Minibinder design against a Bacillaceae DUF4183 domain-containing protein

Target, the DUF4183 domain-containing protein: MNPPLTMIPKIASGFIRKRLPRKTEVLAYYALSNGKSLHYTNADALLPYSNTEILDPKDVSYLNVFINAVLQPEHNYEVQKGLFTLKTRDVPLDGTAIIIQFVKLH

Starting binder: MSLKELLEFYLREAREKAKEAKRSAPDDLEAFIPFNRYISSPAVSLVVYRGVPPKEAQKFWEEMKEIYFEVN

All complexes described here were modelled, and the binding outcomes are predictions drawn from them, not measurements.

Variant 1. The binder swap Trp61→Arg ranked far better than the starting design. In helix 3, the tryptophan had rested against target Thr24 and Val26, whereas arginine kept only Val26. The binder shifted, bringing its Leu29 onto target Pro21 and its Gln58 onto Val26, while its Ile33 left target Tyr62. Trading a rigid ring for a flexible side chain may have allowed a better overall fit. This variant became the template, the best design so far, on which further swaps were made.

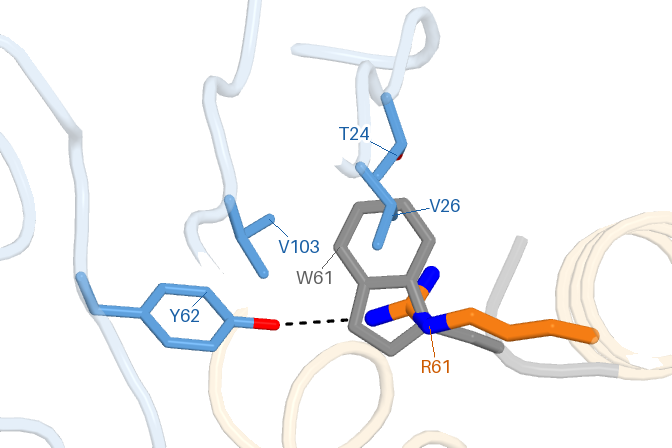
Trp61→Arg, with the old side chain in gray, the new one in orange, and target Thr24, Val26, Tyr62 and Val103 in blue. Here and below, any dashes link polar atoms that lie close in one sampled model; the text follows the consensus of the predictions, so the two can differ.

Variant 2. Pro54→Thr was predicted to be severely damaging and was dropped. The proline, in helix 3, had lain against target Tyr30 and Tyr49; with threonine, the binder could not be placed reliably. Proline rings stack well on aromatic faces and also restrain the backbone, and threonine may have failed in either role.

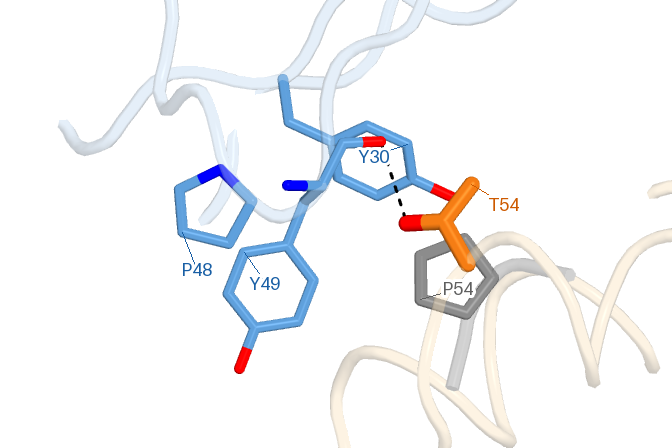
Pro54→Thr with target Tyr30, Pro48 and Tyr49.

Variant 3. Ile33→Met, in helix 2, ranked about level with the template. Isoleucine had only grazed target Leu105, while the longer methionine settled against both Tyr62 and Leu105. The added contact brought no predicted benefit, perhaps because ordering a flexible side chain has a cost, and Ile33 stayed.

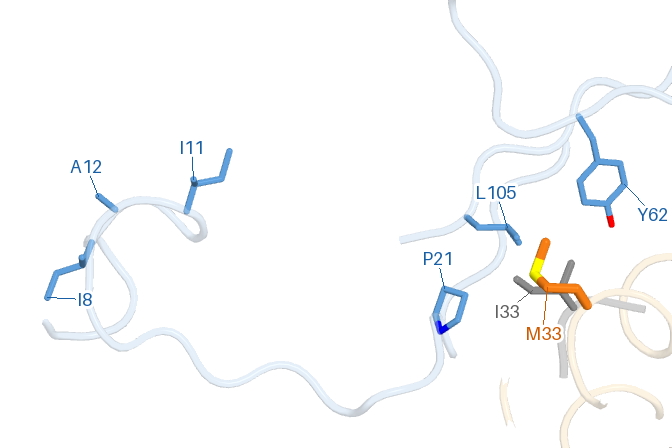
Ile33→Met among target residues including Pro21, Tyr62 and Leu105.

Variant 4. With Asp28→Asn + Arg37→Glu, the modelled interface deteriorated sharply. In the template's helix 2, Asp28 touched target Leu20, and Arg37 lay against Tyr62 and hydrogen-bonded to Asn64. The variant had no dependable docking position and was discarded. One swap removed a charge and the other reversed one, but their effects could not be separated.

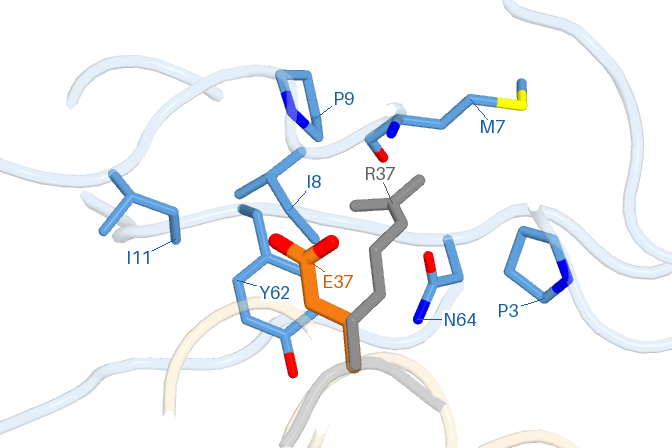
Arg37→Glu, overlaid on the earlier design's pose, with target residues including Tyr62 and Asn64.

Variant 5. Arg37→Gln ranked worse, so arginine was retained. Glutamine preserved the hydrogen bond to target Asn64 but gave up the contact with Tyr62, and a new bond from binder Lys65 to target Thr24 did not compensate. This suggested that arginine's value lay partly in laying its long side chain against the aromatic ring.

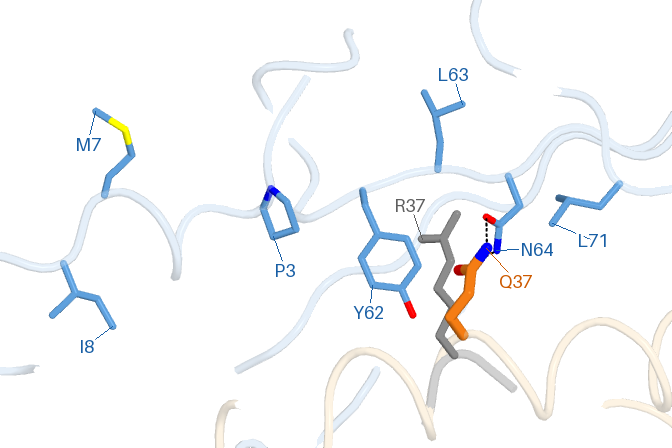
Arg37→Gln near target residues including Tyr62, Leu63 and Asn64.

Variant 6. Phe69→Leu was predicted to be highly damaging and was not kept. From helix 3, phenylalanine had reached target Leu20 and Arg22, whereas leucine found no lasting partner. Binder Lys65 also lost its hydrogen bond to the Arg22 backbone, and binder Glu66 its salt bridge to that residue. The ring probably helped hold this target loop where the polar side chains could engage it.

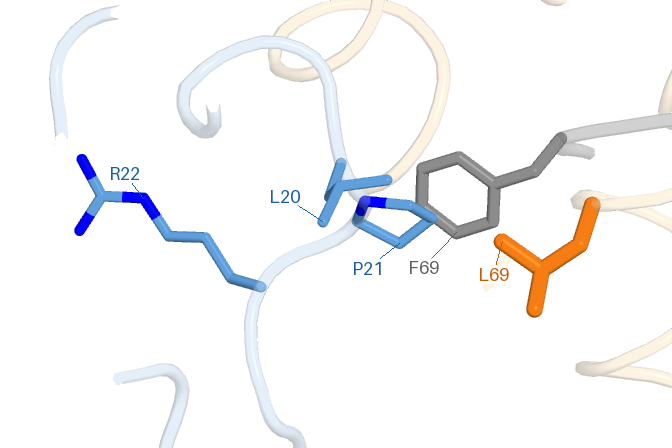
Phe69→Leu beside target Leu20, Pro21 and Arg22.

Variant 7. The modelled interface improved with Asn36→Leu, which entered the template. The asparagine in helix 2 had hydrogen-bonded to target Thr24 and Tyr62. Leucine only brushed those residues and Leu105, while binder Phe32 gained contact with target Arg22. Leucine favors helices and is easier to remove from water than an amide, which may have outweighed the lost bonds.

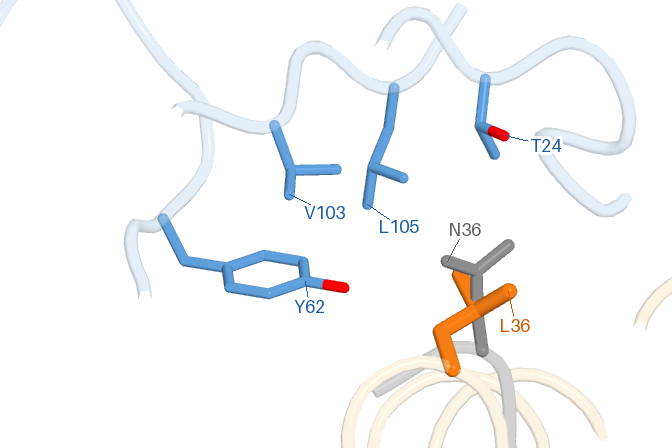
Asn36→Leu with target Thr24, Tyr62, Val103 and Leu105.

Variant 8. Glu66→Asp, in helix 3, ranked worse and was rejected. The charge was unchanged, but the salt bridge to target Arg22 disappeared, presumably because aspartate is a methylene shorter. Binder Leu29 and Phe32 also came away from target Pro21 and Arg22, respectively.

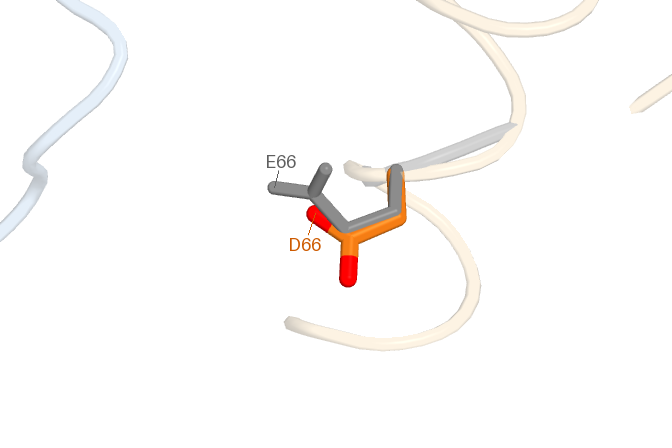
Glu66→Asp, with the old binder superimposed on the new pose.

Variant 9. Gln58→Ile was predicted to be tolerated, with no real gain, and was not adopted. Either side chain at this helix 3 position rested on target Val26, so a more hydrophobic one seemed unnecessary. Elsewhere, binder Arg61 gained a hydrogen bond to target Tyr62, and binder Leu29 lost touch with Pro21.

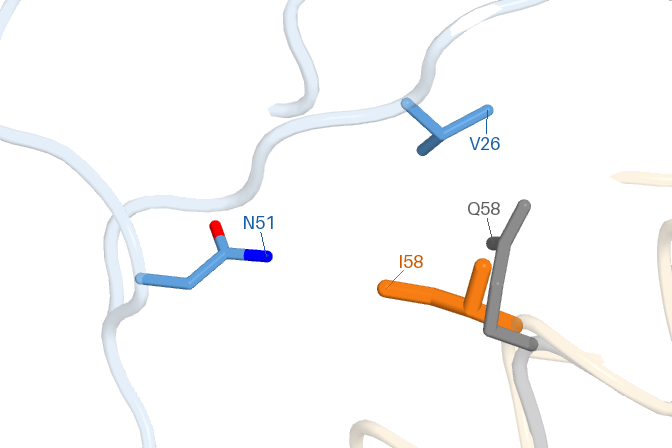
Gln58→Ile near target Val26 and Asn51.

Variant 10. Ser40→Asp was predicted to be advantageous and was carried forward. Serine, in helix 2, had hydrogen-bonded to target Gln101. Aspartate instead bonded to Tyr62 and Asn64 while lying against Tyr62 and Gln101, and binder Arg61 gained a hydrogen bond to target Thr24. A carboxylate plausibly suited the hydroxyl and amide donors on these target strands.

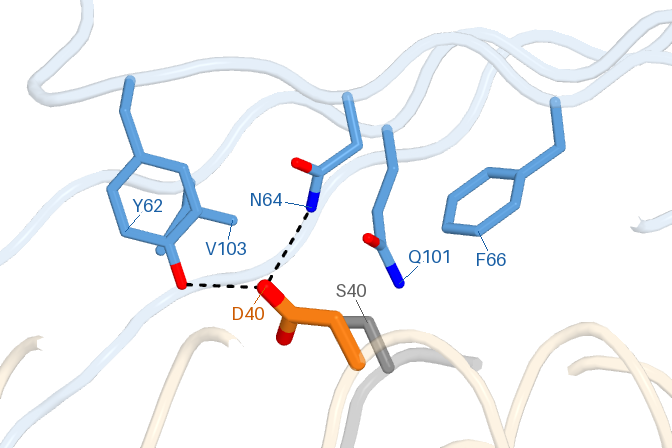
Ser40→Asp with target residues including Tyr62, Asn64 and Gln101.

Variant 11. Tyr38→Phe left the ranking essentially unchanged, and the template kept its tyrosine. Neither ring at this helix 2 position made persistent contact with the target, so the hydroxyl apparently mattered little to the interface.

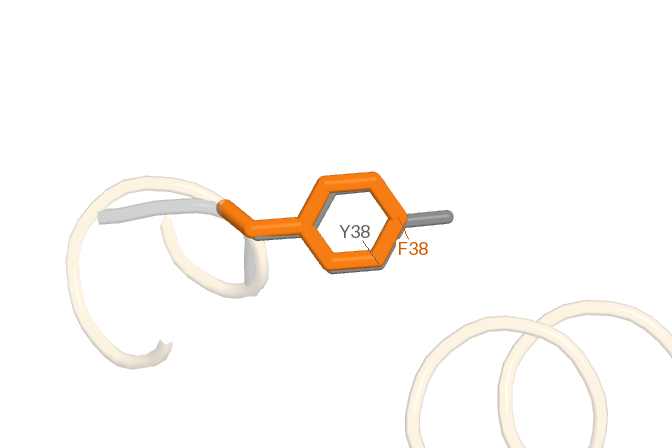
Tyr38→Phe, with no target residue near enough to be drawn.

Variant 12. Asp28→Ile ranked far worse and was discarded. Aspartate had touched target Leu20, which might seem a good partner for isoleucine, yet the variant gave no trustworthy complex. Aspartate often stabilizes the beginning of a helix, so the swap may have disturbed the start of helix 2.

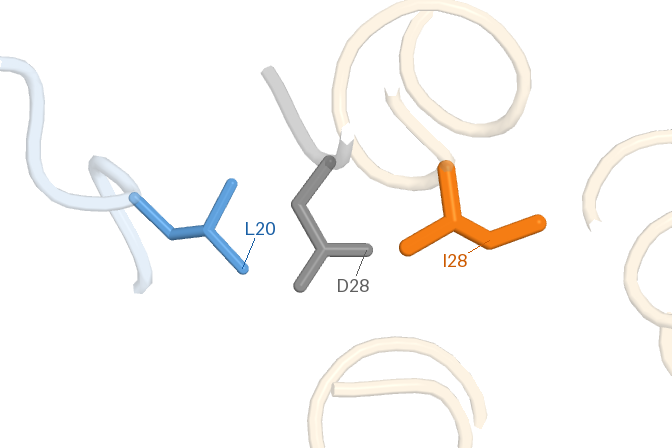
Asp28→Ile, overlaid on the earlier design's pose, beside target Leu20.

Variant 13. Pro34→Ala + Pro42→Lys improved the modelled interface, and both swaps joined the template. Neither helix 2 position engaged the target steadily, before or after. Binder Phe32 moved from target Arg22 to Thr24, and binder Ile33 settled onto Tyr62 and Leu105; meanwhile binder Asp28 left Leu20, and binder Asp40 lost its hydrogen bond to Tyr62. Removing prolines probably let the helix sit differently, though neither swap could be credited alone.

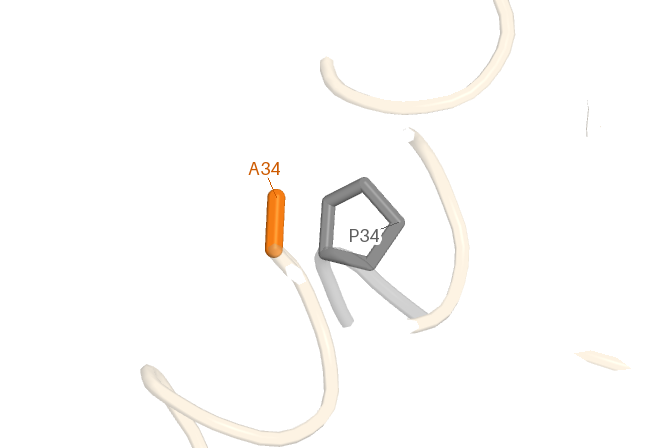
Pro34→Ala, with no target residue within drawing range.

Variant 14. Arg37→Tyr + Phe69→Tyr was predicted to be damaging, and the template stood. Tyr37 kept arginine's contact with target Tyr62 and added Asn64. Tyr69 stayed on target Arg22 and hydrogen-bonded to the backbone of Pro21. These contacts did not explain the decline, and either swap could have caused it.

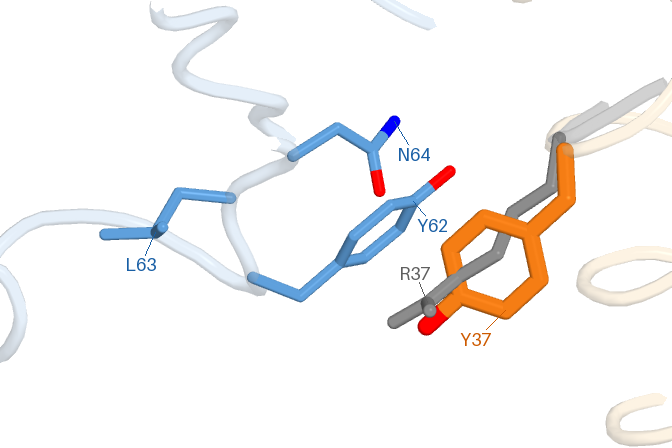
Arg37→Tyr with target Tyr62, Leu63 and Asn64.

Variant 15. Asp40→Thr made the modelled interface deteriorate greatly and was dropped. Aspartate had been resting against target Gln101, whereas threonine met Phe66. Binder Phe32 and Leu36 both lost target Thr24, and binder Val44 lost Ile99, although binder Lys65 gained a hydrogen bond to Thr24. The branched side chain may have displaced helix 2 over several turns.

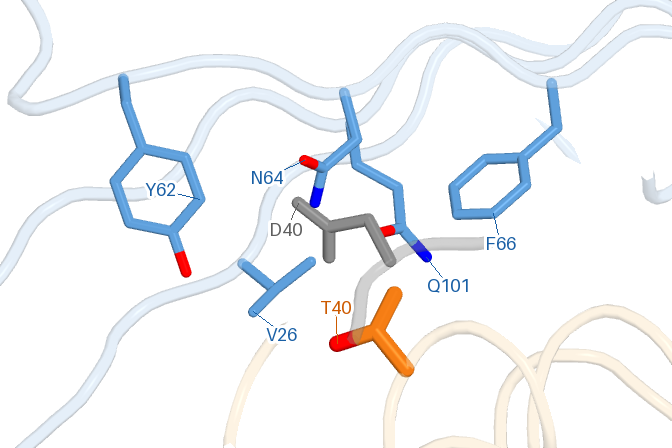
Asp40→Thr among target Val26, Tyr62, Asn64, Phe66 and Gln101.

Variant 16. Phe69→Arg ranked worse and was not taken up. Where the ring had pressed against target Arg22, arginine only skimmed Pro21 and Arg22. As with leucine, the links from binder Lys65 and Glu66 to Arg22 vanished, again suggesting that the ring supported them. Binder Leu36 also left target Thr24, and new contacts from binder Arg61 to Val26 and Lys65 to Thr24 did not make up the difference.

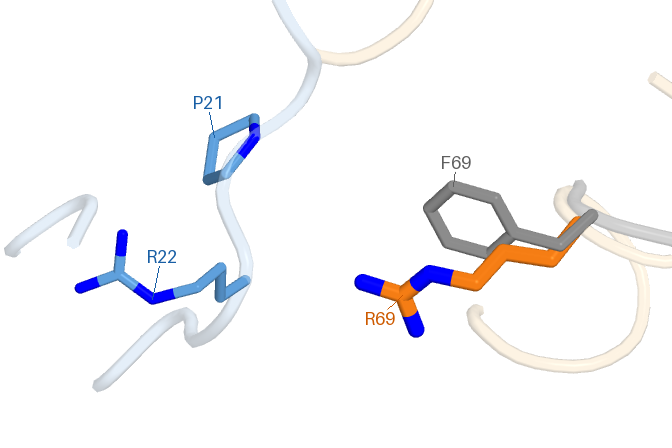
Phe69→Arg near target Pro21 and Arg22, with the old binder superimposed on the new pose.

Variant 17. Ser45→Lys was predicted to be tolerated but no better, so serine remained. Both residues made only glancing contact from helix 2 to target Ala69. Binder Val48 picked up target Ala97 without appreciably moving the ranking.

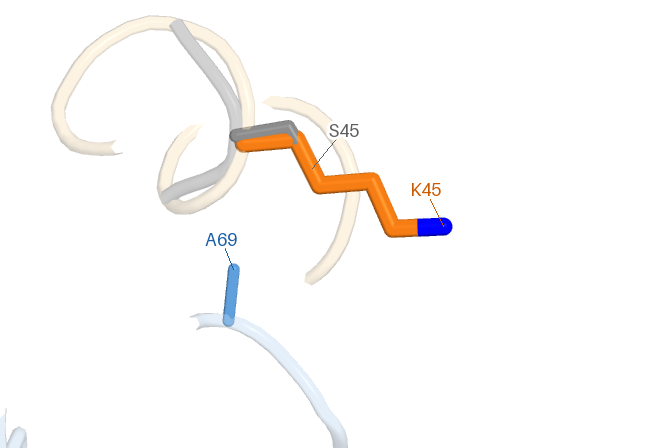
Ser45→Lys beside target Ala69.

Variant 18. Ser45→Gly ranked about the same as the template and was not retained. Glycine, like serine, scarcely reached target Ala69. Since a long side chain and none at all fared alike, this position seemed to contribute little.

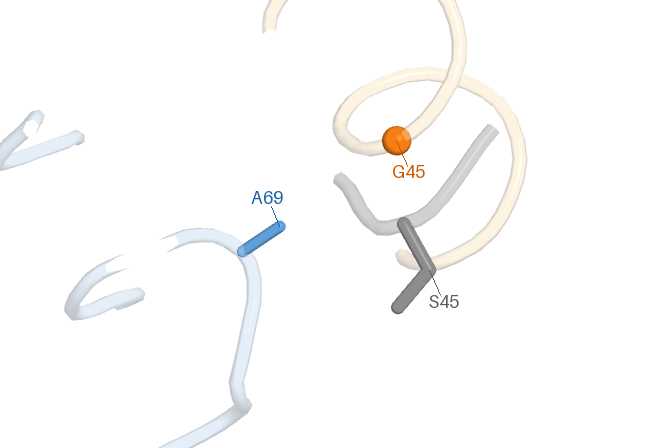
Ser45→Gly beside target Ala69.

The best design overall was variant 13, which carried Pro34→Ala + Asn36→Leu + Ser40→Asp + Pro42→Lys + Trp61→Arg. It ranked far better than the start, and its interface was predicted with confidence.

Final binder: MSLKELLEFYLREAREKAKEAKRSAPDDLEAFIAFLRYIDSKAVSLVVYRGVPPKEAQKFREEMKEIYFEVN

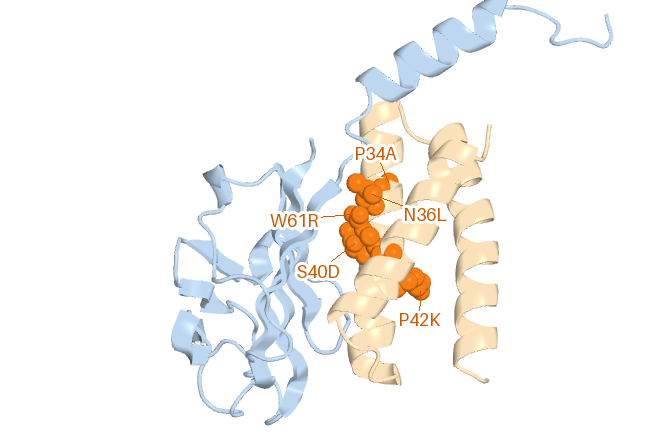
The final complex, with the target in pale blue, the binder in pale orange and the side chains changed from the start as orange spheres.

The predictions favor a binder that covers the target's strands and neighboring loops with two helices. On helix 2, they favor leucine at 36 against target Thr24, arginine at 37 against Tyr62, and aspartate at 40, rather than serine or threonine, beside Gln101. Isoleucine or methionine suited position 33. Binder Leu29 and Phe32 covered the region around target Pro21, while binder Val44, Val47, Val48 and Tyr49 met a largely hydrophobic surface formed by target Tyr30, Tyr49, Phe66, Ala69 and Ile99. Those residues were never swapped, so their importance is inferred from contacts alone.

On helix 3, the models favor proline at 54 against the target's Tyr30 and Tyr49, and arginine over tryptophan at 61. Target Arg22 appears best served by a cluster: phenylalanine at 69 against it, glutamate at 66 long enough for a salt bridge, and Lys65 bonding to its backbone. Binder positions 38, 45 and 58 accepted the swaps tried.

The predictions argue against shortening Glu66, removing the ring at 69, replacing Pro54 or Arg37, or keeping the original pair of prolines in helix 2. They also favor leaving Asp28 in place, even though it made no steady target contact in the final model, since a residue can matter through the shape it gives the binder.